Client: The target is a flagellar FlaF family protein from Haematospirillum, with this sequence: MSARTLSETCEGEALALFLVSDAISLAEEKGDQALMDAAIEKNLDIWLTVKAHCITGSTIFPQHIRNNLMALADYVSRETALIMQGNGGNRSRSLAAINLQIAEGLLESVRNSEVSNDNALENSEKEMHGTLEDSAVH

The starting design is a 66-residue minibinder: ERERLKKKLSPRGWRLYERAMDFIDELYDELFAASPDGSAEDRAEFKARKERIKKFLDEFMLKYFA

Here is the predicted structure of the unmutated complex.
Amino acid sequence: MSARTLSETCEGEALALFLVSDAISLAEEKGDQALMDAAIEKNLDIWLTVKAHCITGSTIFPQHIRNNLMALADYVSRETALIMQGNGGNRSRSLAAINLQIAEGLLESVRNSEVSNDNALENSEKEMHGTLEDSAVH
Amino acid sequence: ERERLKKKLSPRGWRLYERAMDFIDELYDELFAASPDGSAEDRAEFKARKERIKKFLDEFMLKYFA
């Protein structure tokens, strides 16, 4: 797959994550579990696509970034199941926040890959590091 | 506005914009179908939210893909 095609795929994933974050926020505002289930299922579909690209190497990213994205996809999968079981709480807000951080990092990485690789996504993952640590509970 | 945006965006940005617009329509239609009781107020609220995110997308695309 060409570098241009991989970059366009990455941009598409980033925008989808960003837009679904708004859908999650809407479902949260309305307090409607059916809306929430629909939004987080769509979110999971996007993350599973991201994970699949990391597994197959159909991505612009080095292995350590791919490993981090795959770990995030696994986390999103577990949180999605809990939200659908009614154990939402602040989980949906955390997913929306992760989406925004990762989307920004993906877009910056594509922009920088034509100049300098990988720095933007690493910064976004570092910003989310504290969030994942809090969620992982001592 | 759409014609003006098409002239300002790169060809790559425009392709992405069209796909994102289709994605917004699909996403919000799926959300509306999932739960709402179908009232006129609910439909208007979803339409307004969809319009708001589309306007935000216009600004976003100009920032990153102009």

How does it sit on the target?

Consultant: The structures are predicted and every binding outcome is computed from them, so nothing here is measured. The binder lays its second and third helices against a largely helical surface. Binder Phe23, Ile24, Leu27 and Leu31 cover a nonpolar patch that includes target Leu19, Val20, Ala23 and Ala39, while binder Phe60 and Phe65 reach target Leu107. Salt bridges link binder Arg12 to target Glu11, binder Arg49 to target Asp22 and Glu29, and binder Glu30 to target Lys42.

Client: The first trial makes R12G and F65R. Binder Arg12 pairs with target Glu11 and Glu114, and binder Phe65 rests on target Glu11 and Leu107. What happens?

Consultant: Predicted affinity is far lower, and no reliable bound arrangement emerges. Losing salt bridges or putting charge beside a leucine could each be responsible.

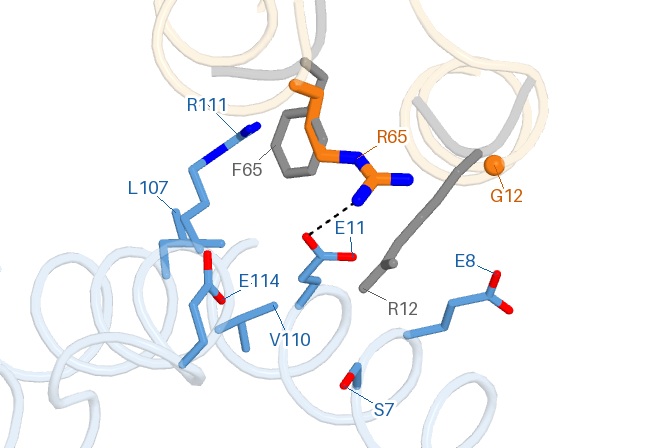
R12G and F65R near target Glu11, Leu107 and Glu114, with old side chains gray, new ones orange and target residues blue. These views use one predicted model apiece and draw its polar contacts as dashes; the text follows the consensus of the predictions, so the two can differ.

Client: What about F23S, I24L and R49Q? Binder Phe23 and Ile24 both touch target Leu19, and binder Arg49 bridges to target Asp22 and Glu29.

Consultant: They come out far behind, with the binder's placement uncertain. An aromatic ring and a positive charge disappear together, so their effects cannot be separated.

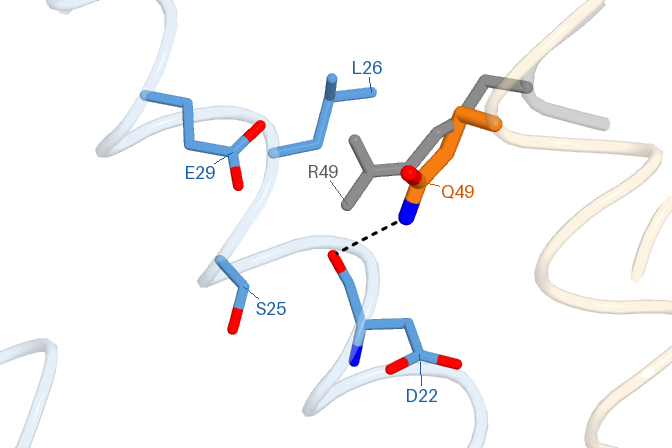
R49Q beside target Asp22, Leu26 and Glu29.

Client: And R49E alone? Besides forming those bridges, the arginine lies against target Leu26.

Consultant: It is predicted to weaken binding. Binder Glu49 still touches target Leu26 but sits near the negative target Asp22. Repulsion and the lost bridges probably outweigh a new bridge from binder Arg52 to that aspartate.

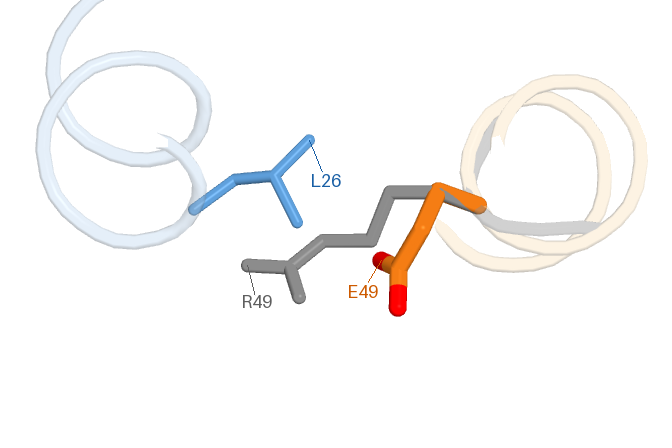
R49E beside target Leu26, with the old binder laid onto the new pose.

Client: I24V shortens a side chain that touches target Leu19. How does it fare?

Consultant: It scores below the start. Valine still reaches the same leucine, so the contacts do not explain the drop.

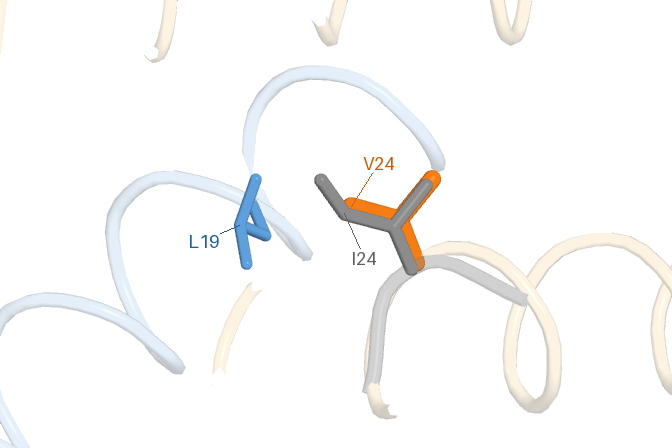
I24V next to target Leu19.

Client: L31W replaces a leucine nestled among target Ala23, Leu35, Ala38 and Ala39. What is the result?

Consultant: It is predicted to diminish binding sharply, and no convincing complex forms. The space among those residues is probably too small for tryptophan.

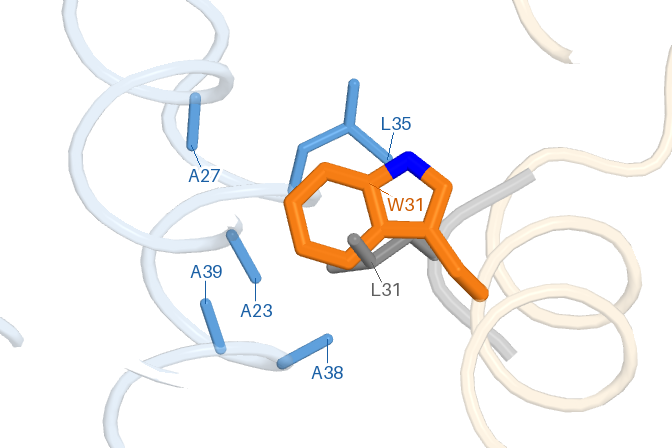
L31W among target Ala23, Leu35, Ala38 and Ala39.

Client: Next come I53V and F60Y. The isoleucine touches target Leu19 and Asp22, and the phenylalanine touches target Leu15 and Leu107.

Consultant: The pair comes out ahead in the prediction and becomes the parent sequence, on which further mutations are made. The tyrosine keeps both leucine contacts, while the valine only grazes its neighbours. Binder Phe23 gains target Ala3 and Leu6, and binder Arg15 loses its bridge to target Glu8. The binder may settle differently, but neither mutation can take sole credit.

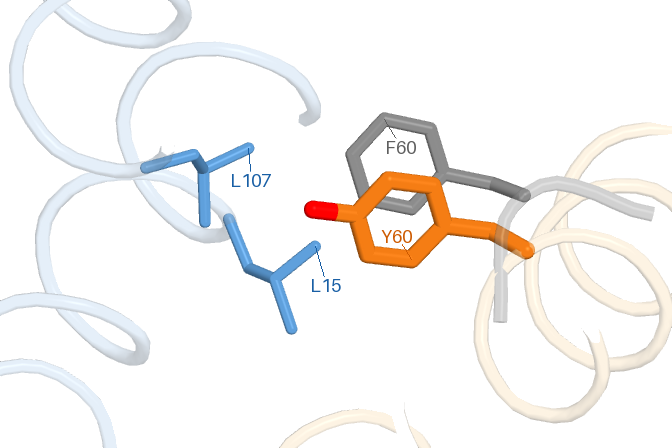
F60Y beside target Leu15 and Leu107.

Client: What does A20I do on that parent sequence? The alanine only brushes target Leu6 and Leu15.

Consultant: Predicted affinity is lower. Isoleucine meets target Leu15, but binder Leu16, Glu26 and Glu45 lose packing contacts. Its bulk may nudge the helices out of position.

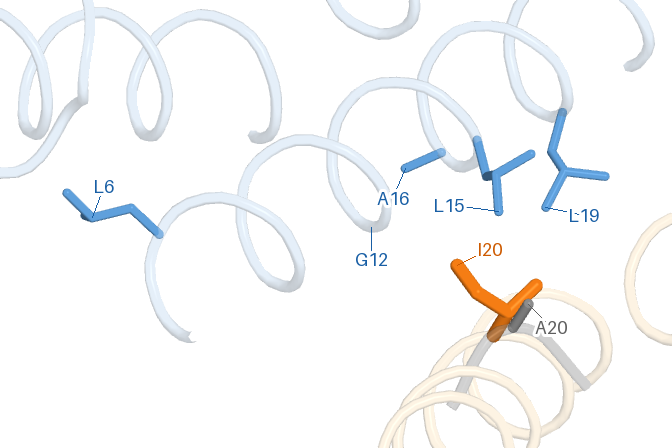
A20I near target Leu6, Leu15 and Leu19.

Client: And L27W? This leucine contacts target Leu19, Val20, Ala23 and Lys42.

Consultant: It scores far below the parent sequence, without a dependable pose. The leucine is already closely surrounded, so a large ring probably cannot fit.

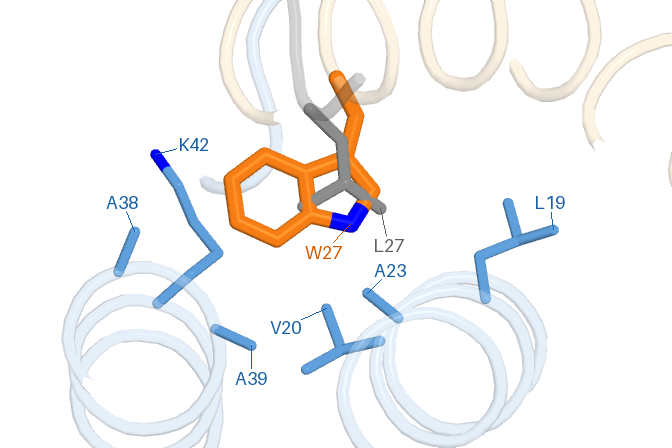
L27W among target Leu19, Val20, Ala23 and Lys42.

Client: L31A comes with Y60F. The leucine sits on target Ala23, Ala38 and Ala39, and the tyrosine on target Leu15 and Leu107.

Consultant: Together they are predicted to weaken binding greatly, leaving the docking uncertain. The starting design accommodates phenylalanine at 60, so a gap left by the alanine is the likelier cause.

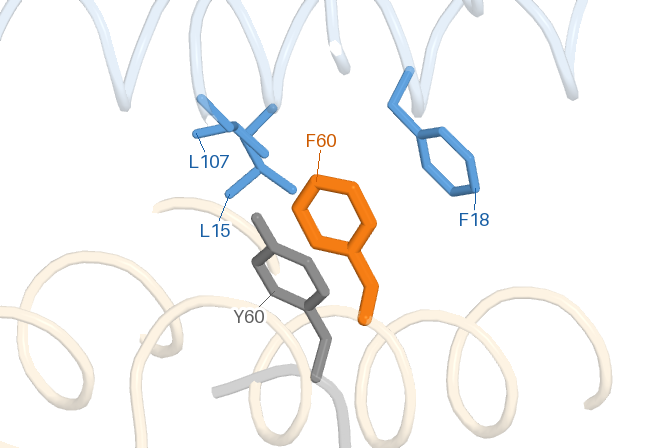
Y60F near target Leu15, Phe18 and Leu107.

Client: What if Y60F is paired with A20V, at the alanine that brushes target Leu6 and Leu15?

Consultant: Predicted affinity is about the same, and the parent sequence stays. Valine touches both leucines, and phenylalanine keeps the tyrosine's partners, though binder Glu45 and Leu57 lose some packing. The hydroxyl seems dispensable here, which points further toward L31A in the previous trial.

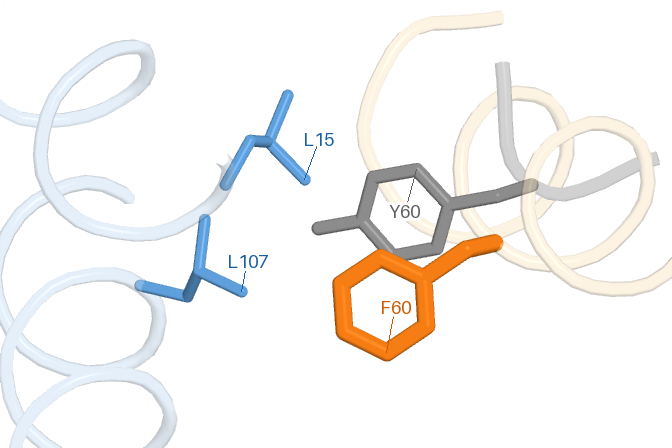
Y60F against target Leu15 and Leu107.

Client: L31W returns, now on the current parent sequence, where the leucine covers target Ala23, Ala38 and Ala39.

Consultant: It comes out far behind in the prediction, again with no trustworthy pose. Alongside the alanine result, this suggests the site suits a medium-sized nonpolar side chain.

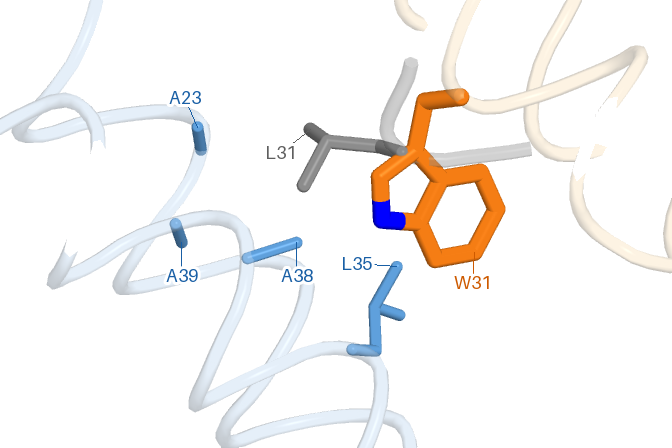
L31W laid onto the earlier design's pose, near target Ala23, Leu35, Ala38 and Ala39.

Client: How about R49Y, at the arginine bridging target Asp22 and Glu29?

Consultant: Predicted affinity is much lower. Tyrosine lies against target Asp22 and Leu26 and hydrogen bonds to the aspartate's backbone, but both salt bridges are gone. As with R49E, the missing positive charge probably matters.

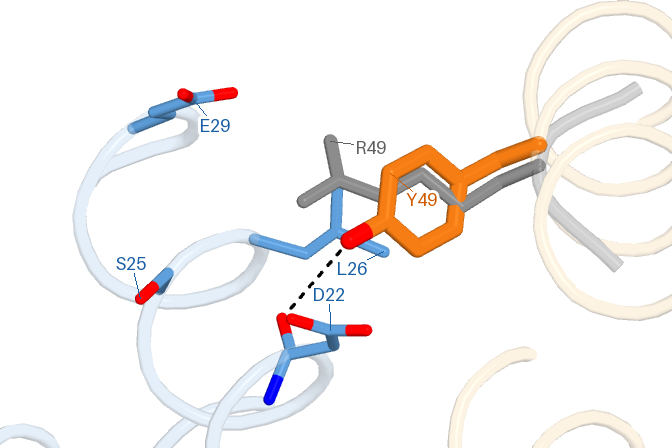
R49Y beside target Asp22, Leu26 and Glu29.

Client: F56I changes a ring that rests on target Phe18. What follows?

Consultant: It is predicted to strengthen binding and joins the parent sequence. Isoleucine keeps that contact, while binder Phe46, Val53 and Met61 gain target Lys30, Asp22 and Leu15, respectively. Some other contacts drop away, but the smaller side chain may let the third helix seat better.

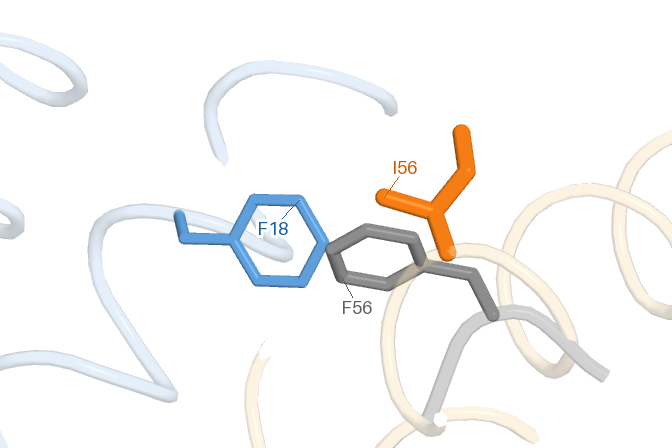
F56I next to target Phe18.

Client: Now I24S, Y28E and Y64D. Binder Ile24 touches target Leu19, binder Tyr28 hydrogen bonds to target Asp22 and Ala23, and binder Tyr64 lies on target Leu107, Glu108 and Arg111.

Consultant: The combination scores far below the parent sequence and cannot be placed with confidence. It strips away nonpolar surface and adds negative charges near target acids, either of which could hurt.

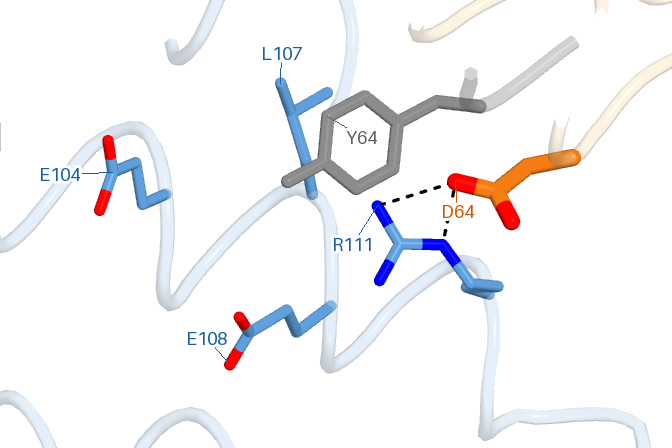
Y64D near target Glu104, Leu107, Glu108 and Arg111.

Client: What about S35F, F46A and K63R? The loop serine skims target Asp32 and Leu35, the phenylalanine touches target Leu26, Lys30 and Leu35, and the lysine has a backbone hydrogen bond to target Arg111.

Consultant: They are predicted to diminish binding greatly, and the pose is unresolved. Losing the phenylalanine's packing is a plausible cause, though this trial does not isolate it.

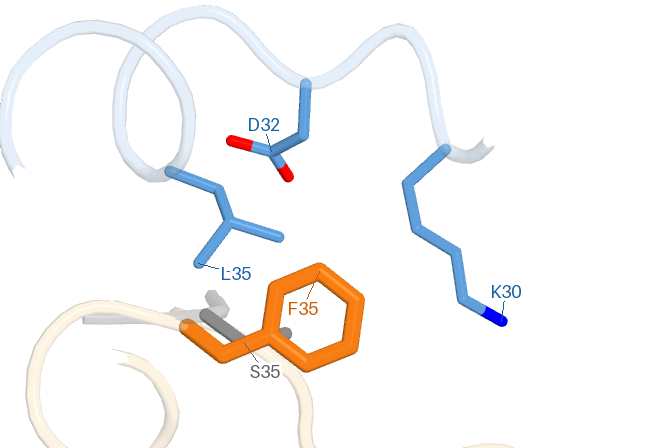
S35F near target Lys30, Asp32 and Leu35.

Client: Another trial combines L16Q, E45W and Y60I. The leucine touches target Glu11, and the glutamate pairs with target Lys30. The tyrosine now contacts target Phe18 and Leu107 and hydrogen bonds to target Glu104.

Consultant: This set is predicted to boost binding, and all three enter the parent sequence. Glutamine hydrogen bonds to target Glu11 and the backbone of target Glu8. Tryptophan lies on target Leu26 and Lys30, isoleucine touches target Phe18, and binder Arg15 regains its bridge to target Glu8. A polar partner for the acids and added nonpolar packing may both help, but their shares are unknown.

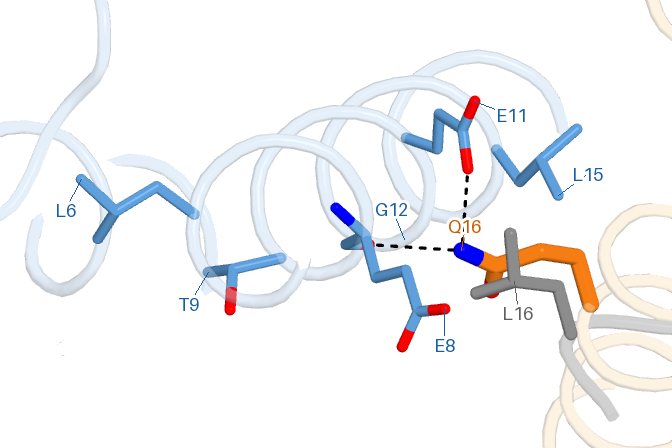
L16Q near target Glu8, Glu11 and Leu15.

Client: And Y28F with E30R? The tyrosine leans on target Leu26, and the glutamate pairs with target Lys42.

Consultant: Predicted affinity is far lower. Phenylalanine hardly reaches target Leu26, while arginine touches target Ala38 and bridges to target Glu41 instead. The new bridge apparently fails to make up for what the two mutations remove.

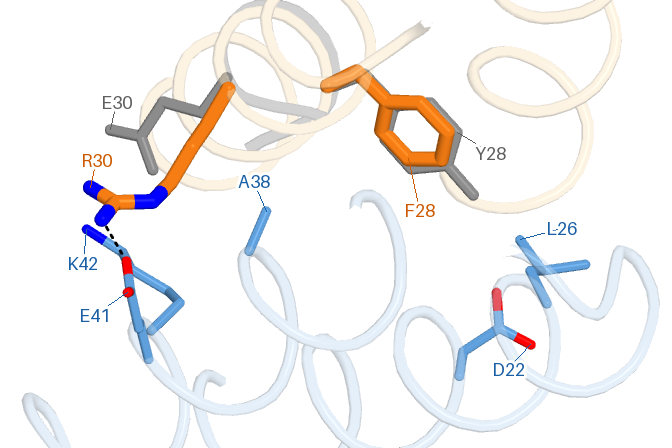
Y28F and E30R near target Leu26, Ala38, Glu41 and Lys42.

Client: What do R12T and P36L do? The arginine touches target Glu8 and pairs with target Glu11, and the loop proline grazes target Asp32.

Consultant: They come out far behind in the prediction. Threonine hydrogen bonds to target Glu8 but cannot form the salt bridge, and leucine finds no stable contact. The lost charge, an altered loop or both could explain it.

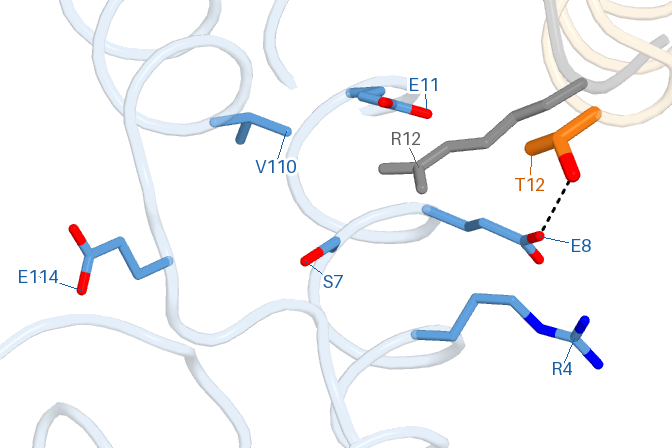
R12T near target Glu8, Glu11 and Glu114.

Client: Which design is best overall?

Consultant: The one carrying L16Q, E45W, I53V, F56I and F60I, whose predicted affinity is far higher than the start's and whose interface is modelled with confidence: ERERLKKKLSPRGWRQYERAMDFIDELYDELFAASPDGSAEDRAWFKARKERVKKILDEIMLKYFA

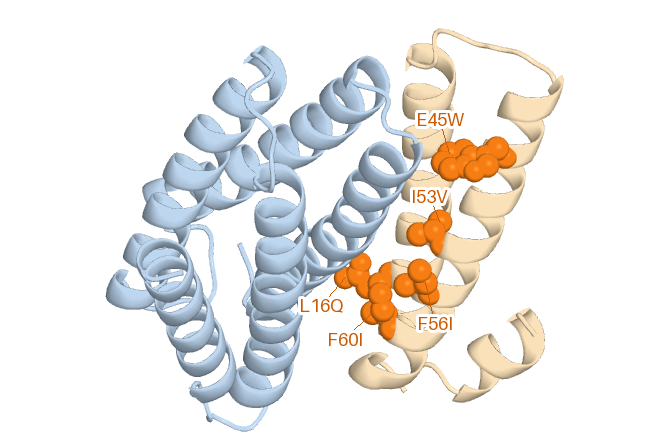
The final complex, with the target pale blue, the binder pale orange and side chains that differ from the start as orange spheres.

Client: So what does this target want from a binder?

Consultant: The predictions favor a closely fitted nonpolar core, with binder Phe23, Ile24, Leu27 and Leu31 over target Leu19, Val20, Ala23 and Ala39. Around it they favor positive charge at binder 49 for target Asp22 and Glu29, and isoleucine over phenylalanine at binder 56.

Less certainly, since the evidence comes from combined mutations, they favor binder Arg12 and Gln16 facing target Glu8 and Glu11, binder Glu30 facing target Lys42, and binder Ile60 against target Phe18. The same goes for aromatics at binder 28, 45 and 46 near target Leu26 and Leu35, and at binder 64 and 65 over target Leu107.

They argue against tryptophan at binder 27 or 31, isoleucine at 20, shrinking the core side chains, and giving up the arginines that face the target's acids.